# Minibinder mutants against a DUF4145 domain-containing protein

The binder covers a mostly helical surface of a DUF4145 domain-containing protein from Enterobacteriaceae, where charged side chains lie among hydrophobic ones. All structures and effects here are model predictions, untested by experiment.

Target: IVGEHFKATFSAQANEVAIASEEELPQELSTVQVSLEKQILDLPPRLAILDAWKLVEDAIIFSLDKNNLMTTITMKEEIIRRTPQKGLLLLRNKGYLNTKQARLMNELRIMRNKVIHANLGIEPTQEDAENYVRSALAFINLLKNE

Starting binder: PPPSASQRAAARRLYDLFDEFFDRLFDRRDRGSEARRAARRASGSASPADLFSSDEDDEADERFEREFQALEREFERRYDAIFQ

This is the structural model for those sequences.
């Protein structure tokens, strides 16, 4: 029951996040980003999602560092990589993300966590990965351009 | 003066303990958010964008923020006590 429930809701989640991200963020990708998107999507869908999330983590760290928000004992890079939710919360509280943007990025994190728990039986489709990666790149652009 | 080996070990244990507390707090938030979204999806009235914005989510986020801040304050209190 759990495995089939997660599989059915995972694709819906990916689609819903992608649509919501398109409504919340500019969707234009540079030539470099289009190439990166193709490169990532050449990977098997599961690995494409994991790789895209790593780039989102890098963007979170970049934004926190650029805005001098990694100066306390609870906001060091290692801690943010273990618990990216802390970084997202701080970016929202400081106004670098609005509430919906932070929720959508948190959904990307939740989806990645579902993928790494192999006992949940989730095998993302190519479409799932395309939706995920497109959403991820939009948020990376947002964080890199602030 | 630099922290002693005993102080560094206590700090590491404190980080490990509170990582677990934060993980449980975030897991509870995530599960609640997913359940509320599933209910909104089942009602059939919300667009995909509206699935991620509701008064219930705002109320849940306020409760979460209070709990998060309380954990942060307790961590900082215990951390400071290690070095006194």
């Amino acid at each position: 029951i759990v495995g089939e429930h997660f599989k059915a809701t995972f694709s819906a989640q990916a689609n819903e996040v992608a649509i919501a991200s398109e409504e919340e963020l500019p969707q234009e990708l540079s030539t470099v980003q289009v190439s990166l998107e193709k490169q990532i999507l050449d990977l098997p869908p599961r690995l494409a999602i994991l790789d895209a999330w790593k780039l989102v983590e890098d963007a979170i760290i970049f934004s926190l560092d650029k805005n001098n928000l990694m100066t306390t004992i609870t906001m060091k890079e290692e801690i943010i990589r273990r618990t990216p939710q802390k970084g997202l919360l701080l970016l929202r509280n400081k106004g670098y993300l609005n509430t919906k943007q932070a929720r959508l990025m948190n959904e990307l994190r939740i989806m990645r966590n579902k993928v790494i728990h192999a006992n949940l039986g989730i095998e993302p489709t190519q479409e799932d990965a395309e939706n995920y990666v497109r959403s991820a790149l939009a948020f990376i652009n947002l964080l890199k351009n602030e | 003066p630099p922290p002693s080996a005993s102080q560094r070990a206590a700090a590491r244990r404190l980080y490990d303990l509170f990582d677990e507390f934060f993980d449980r707090l975030f897991d509870r938030r995530d599960r609640g958010s997913e359940a509320r979204r599933a209910a909104r999806r089942a009602s059939g009235s919300a667009s995909p964008a509206d699935l991620f914005s509701s008064d219930e989510d705002d109320e849940a986020d306020e409760r979460f923020e209070r709990e998060f801040q309380a954990l942060e304050r307790e961590f900082e209190r215990r951390y400071d006590a290690i070095f006194q």

The 84-residue, three-helix starting binder is the first baseline, and each mutant is built on the best design so far. Residues belong to the binder unless marked as the target's.

## 1. A49S

A49S is expected to weaken binding greatly. In helix 2, alanine rests on target A20, and its backbone hydrogen-bonds to target K100. Serine trades that bond for bonds to target E23 and E24, but the binder shifts, and Y15, F26 and F64 lose contacts. The local gain seems to cost more elsewhere. The baseline stays.

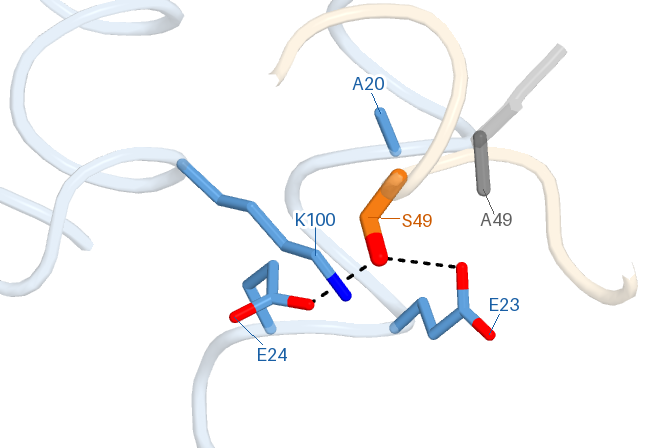
A49S near target A20, E23, E24 and K100, with the old side chain gray, the new one orange and target residues blue. The close-ups each come from a single predicted structure, whose polar contacts are dashed; a bond that most other predictions lack is treated as absent in the text.

## 2. D30F

The predicted grip of D30F on the target loosens sharply. In helix 1, aspartate hydrogen-bonds to target N106, pairs with target R109 and touches target I110. Phenylalanine can form neither polar link, which may be why the mutant has no reliable placement. It is dropped.

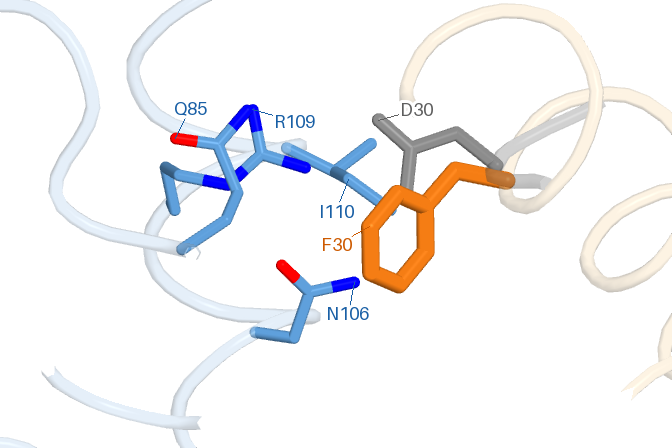
D30F laid onto the baseline complex, beside target Q85, N106, R109 and I110.

## 3. F26H/Y79H

When you put F26H/Y79H into the binder, predicted affinity falls. F26 in helix 1 lies against target T83, Q85 and K86, whereas the smaller, more polar histidine retains only Q85. In helix 3, H79 still meets target I73. Lost packing at 26 is a plausible cause, though neither change is tried alone. The baseline stays.

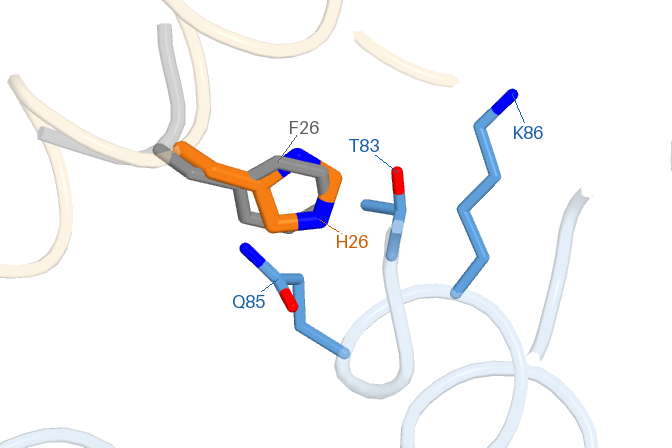
F26H beside target T83, Q85 and K86.

## 4. D23W/F52V/F68W/F75L

Against the baseline, D23W/F52V/F68W/F75L computes as strongly negative for binding. F52 in helix 2 normally nestles among target E16, V17, A20, L104 and E107, a space valine probably underfills. The other changes add bulk near target T83 and L89 and remove a ring from target I73 and T74. No dependable complex emerges to separate their effects, and all are discarded.

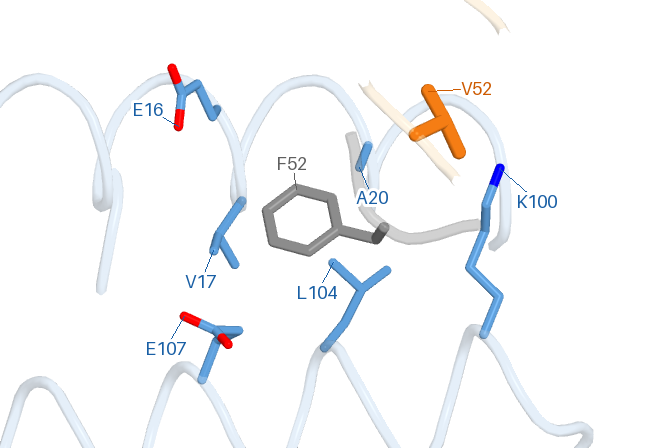
F52V laid onto the baseline complex, among target E16, V17, A20, K100, L104 and E107.

## 5. S54L/E72G

S54L/E72G is expected to weaken binding substantially. Loop residue S54 only grazes target R103, as E72 in helix 3 does target T74 and K86. Neither replacement holds a contact, and the binder docks differently. Such faint contacts explain little, although glycine may destabilize the helix. Neither change is kept.

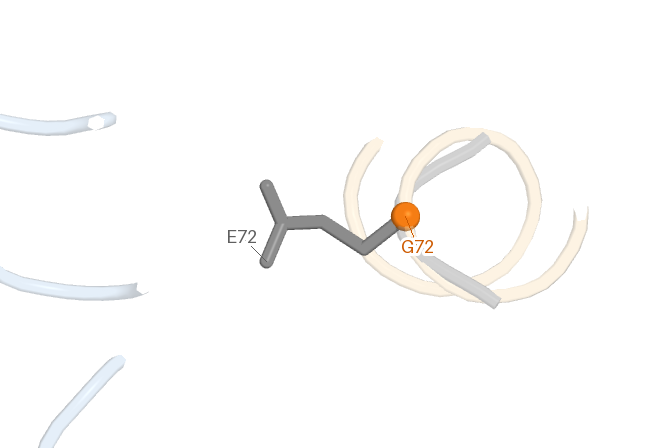
E72G, with the old binder laid onto the new placement and no target residue near enough to draw.

## 6. S33F/F68H

The modelled grip of S33F/F68H tightens. In helix 1, S33 hardly reaches target E107, while phenylalanine lies against target R103, whose long side chain suits a ring. H68 keeps target L89 but lets go of target K86. The E34 salt bridge to target K114 and the D57 contact with target R103 also disappear. The added packing may outweigh these losses, but the credit is shared. This becomes the baseline.

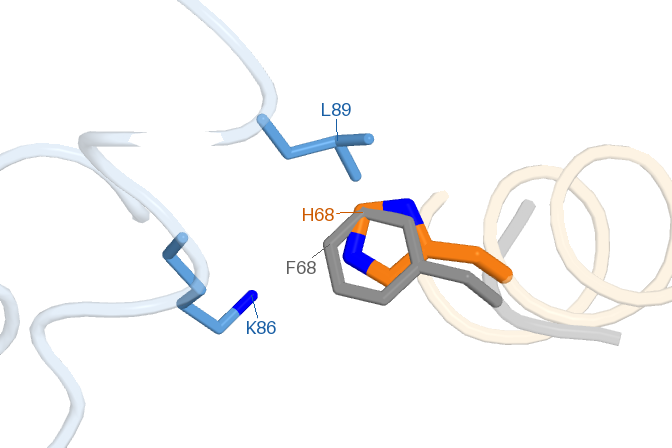
F68H beside target K86 and L89.

## 7. F22T/S54L/D61F/F75Y

With F22T/S54L/D61F/F75Y in the binder, predicted affinity falls steeply. In helix 3, D61F exchanges a salt bridge to target R103 for packing on target L89 and R92, and D58 loses its bridge too. T22 touches target T83, L54 finds no partner, and Y75 preserves contact with target I73 and T74. Lost charge pairing may contribute. The baseline stays.

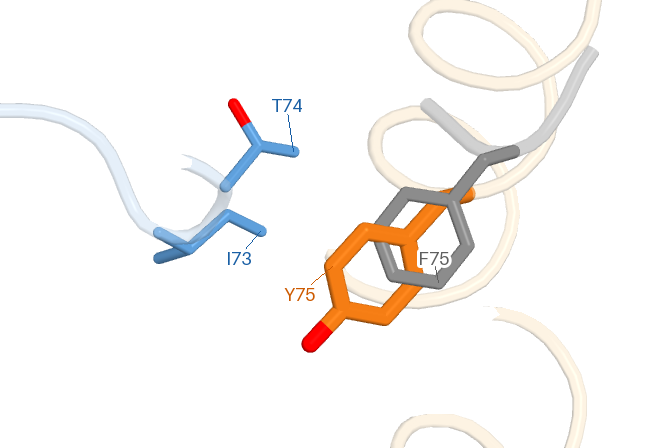
F75Y beside target I73 and T74.

## 8. D19T/A49S/F52Y/E72D

Computed against the baseline, D19T/A49S/F52Y/E72D is positive for binding. Y52 keeps a ring against target L104 and E107 and adds a hydrogen bond to target E16. S49 bonds to target K100, D72 maintains a bridge to target K86, and T19 touches target R82 in place of a salt bridge. A49S hurt when alone, so its effect may depend on context, or its companions may compensate. All four enter the baseline.

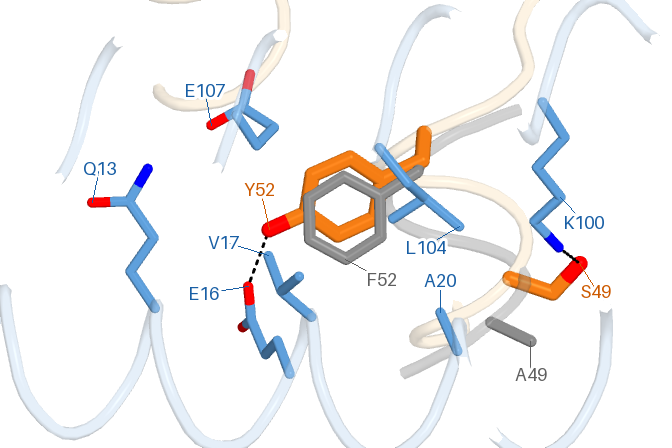
F52Y and A49S among target Q13, E16, V17, A20, K100, L104 and E107.

## 9. D16A/S54T/D61L/E65R

D16A/S54T/D61L/E65R is expected to weaken binding considerably. L61 cannot bridge to target R103, and E65R turns a helix 3 salt bridge with target R92 into a meeting of like charges. A16 removes an acid from near target E78, but like T54 makes no lasting contact. Mismatch with the target's arginines is the likely problem. The mutant is dropped.

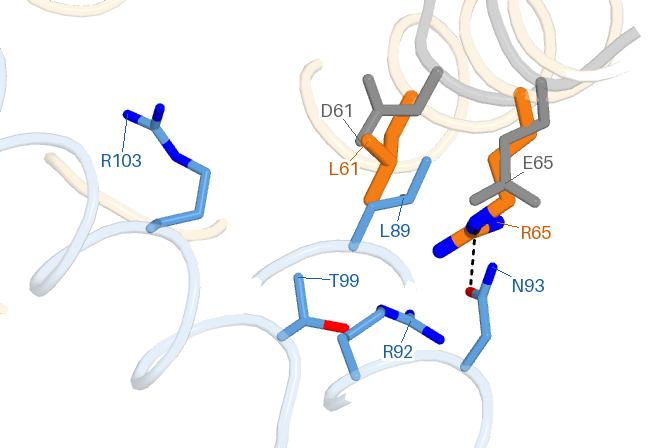
E65R and D61L near target L89, R92, N93, T99 and R103.

## 10. Y52R/D58T

The predicted grip of Y52R/D58T loosens drastically. Arginine replaces the ring beside target L104 with a flexible, charged chain, and threonine removes a helix 3 acid paired with target R103. The binder's position becomes uncertain, so either could be responsible. The baseline stays.

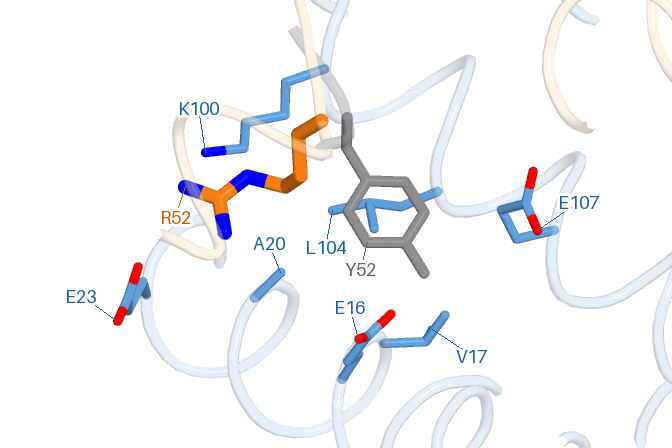
Y52R laid onto the baseline complex, among target E16, V17, A20, E23, K100, L104 and E107.

## 11. E20N/F22S/R29Q/D58S

When you introduce E20N/F22S/R29Q/D58S, predicted affinity holds. S22 gives up most contact with target K86, S58 loses the bridge to target R103, and N20 loses a marginal contact with target R82. Q29 removes a positive charge near target R92, perhaps offsetting the losses. F22 and D58 thus appear dispensable in this combination, but the baseline stays.

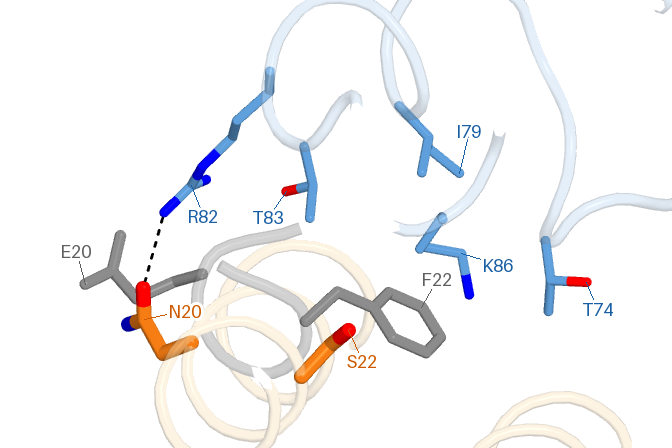
F22S and E20N near target T74, I79, R82, T83 and K86.

## 12. Y15V

Relative to the baseline, Y15V computes as positive for binding. In helix 1, tyrosine lies on target K76, E78 and I79. Valine keeps the latter two and meets target M75, while D16 gains a bridge to target R82 and D23 loses one. A compact hydrophobic group may let the helix settle better. This is the new baseline.

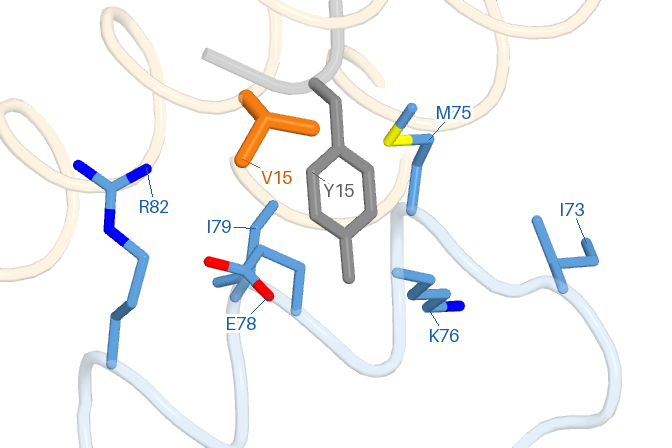
Y15V among target I73, M75, K76, E78, I79 and R82.

## 13. F18E/F22M/D61E/E65R

F18E/F22M/D61E/E65R is expected to weaken binding severely. E61 keeps its charge yet loses the bridges to target R92 and R103, suggesting that length matters. R65 also forfeits pairing with target R92. In helix 1, E18 and M22 both lose touch with target I79. No single culprit can be identified, and none is kept.

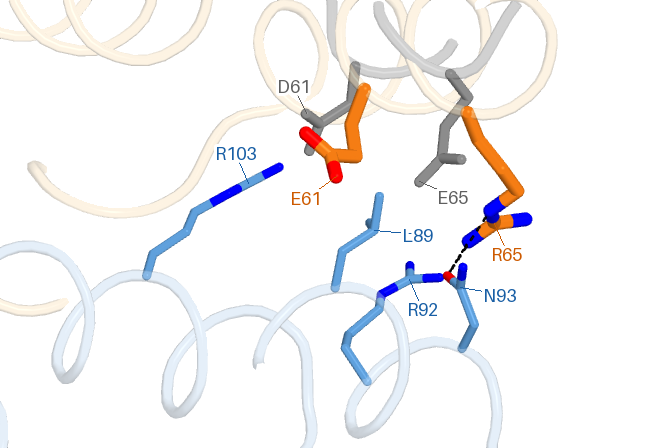
E65R and D61E near target L89, R92, N93 and R103.

## 14. D57L

The computed grip of D57L loosens greatly. In this baseline, D57 in helix 3 forms a salt bridge with target R103. Leucine finds no stable partner and the binder shifts, disturbing even V15 and S49. The acid probably helps hold the binder in register. The baseline stays.

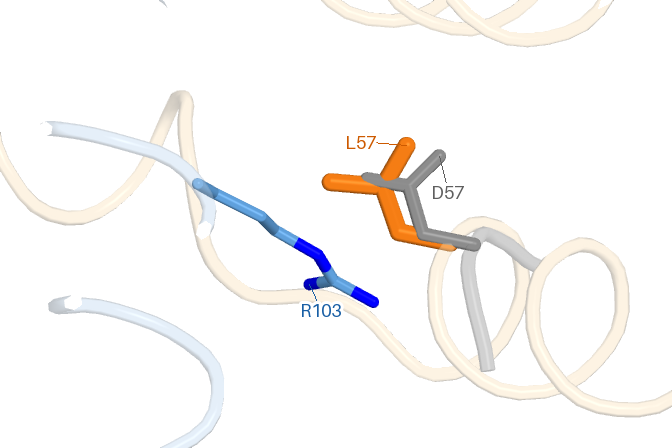
D57L beside target R103.

## 15. V15I/T19D

With V15I/T19D in place, predicted affinity drops sharply. Isoleucine loses valine's packing on target M75, E78 and I79. D19 regains its bridge to target R82, but F22 and F26 lose contacts further along helix 1. Either change could be unseating the helix, and both are dropped.

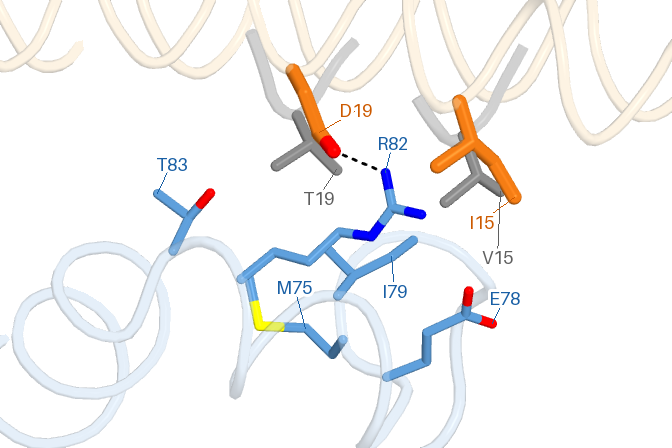
V15I and T19D near target M75, E78, I79, R82 and T83.

## 16. R41S

Computed against the baseline, R41S is negative for binding. Arginine in helix 1 bridges to target E16, which the short, neutral serine scarcely reaches. R37 takes up that pairing, apparently without fully compensating, and F26 and S49 lose contacts. The baseline stays.

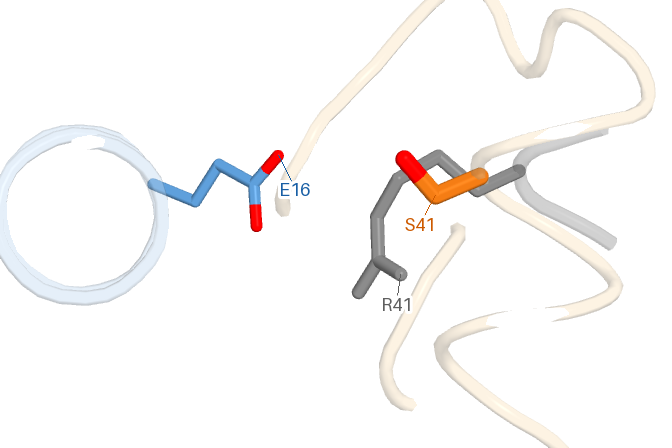
R41S beside target E16.

## What the target wants

The best design is mutant 12, carrying Y15V/D19T/S33F/A49S/F52Y/F68H/E72D. Its modelled interface is confident, and it is predicted to bind far better than the starting binder.

Final binder: PPPSASQRAAARRLVDLFTEFFDRLFDRRDRGFEARRAARRASGSASPSDLYSSDEDDEADERFEREHQALDREFERRYDAIFQ

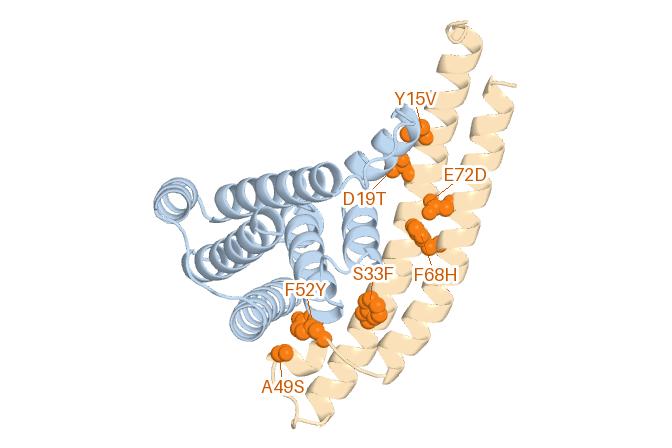
The final complex, with the target pale blue, the binder pale orange and the changed side chains as orange spheres.

The predictions favor acids facing the target's arginines: D30 at target R109, and D57, D61 and E65 at target R103 and R92. R41 supplies the opposite charge for target E16. Single changes support D30, D57 and R41, while the evidence for D61 and E65 comes from combinations.

For packing, the predictions favor compact valine at 15 against target M75 and I79. Grouped changes also point to aromatic rings at 52 near target L104, at 26 near target Q85 and K86, and at 33 on target R103.

They argue against hydrophobic replacements for D30 or D57, arginine at 65, and giving up the ring at 52. A new hydrogen bond or salt bridge is also best avoided when it comes with lost packing elsewhere.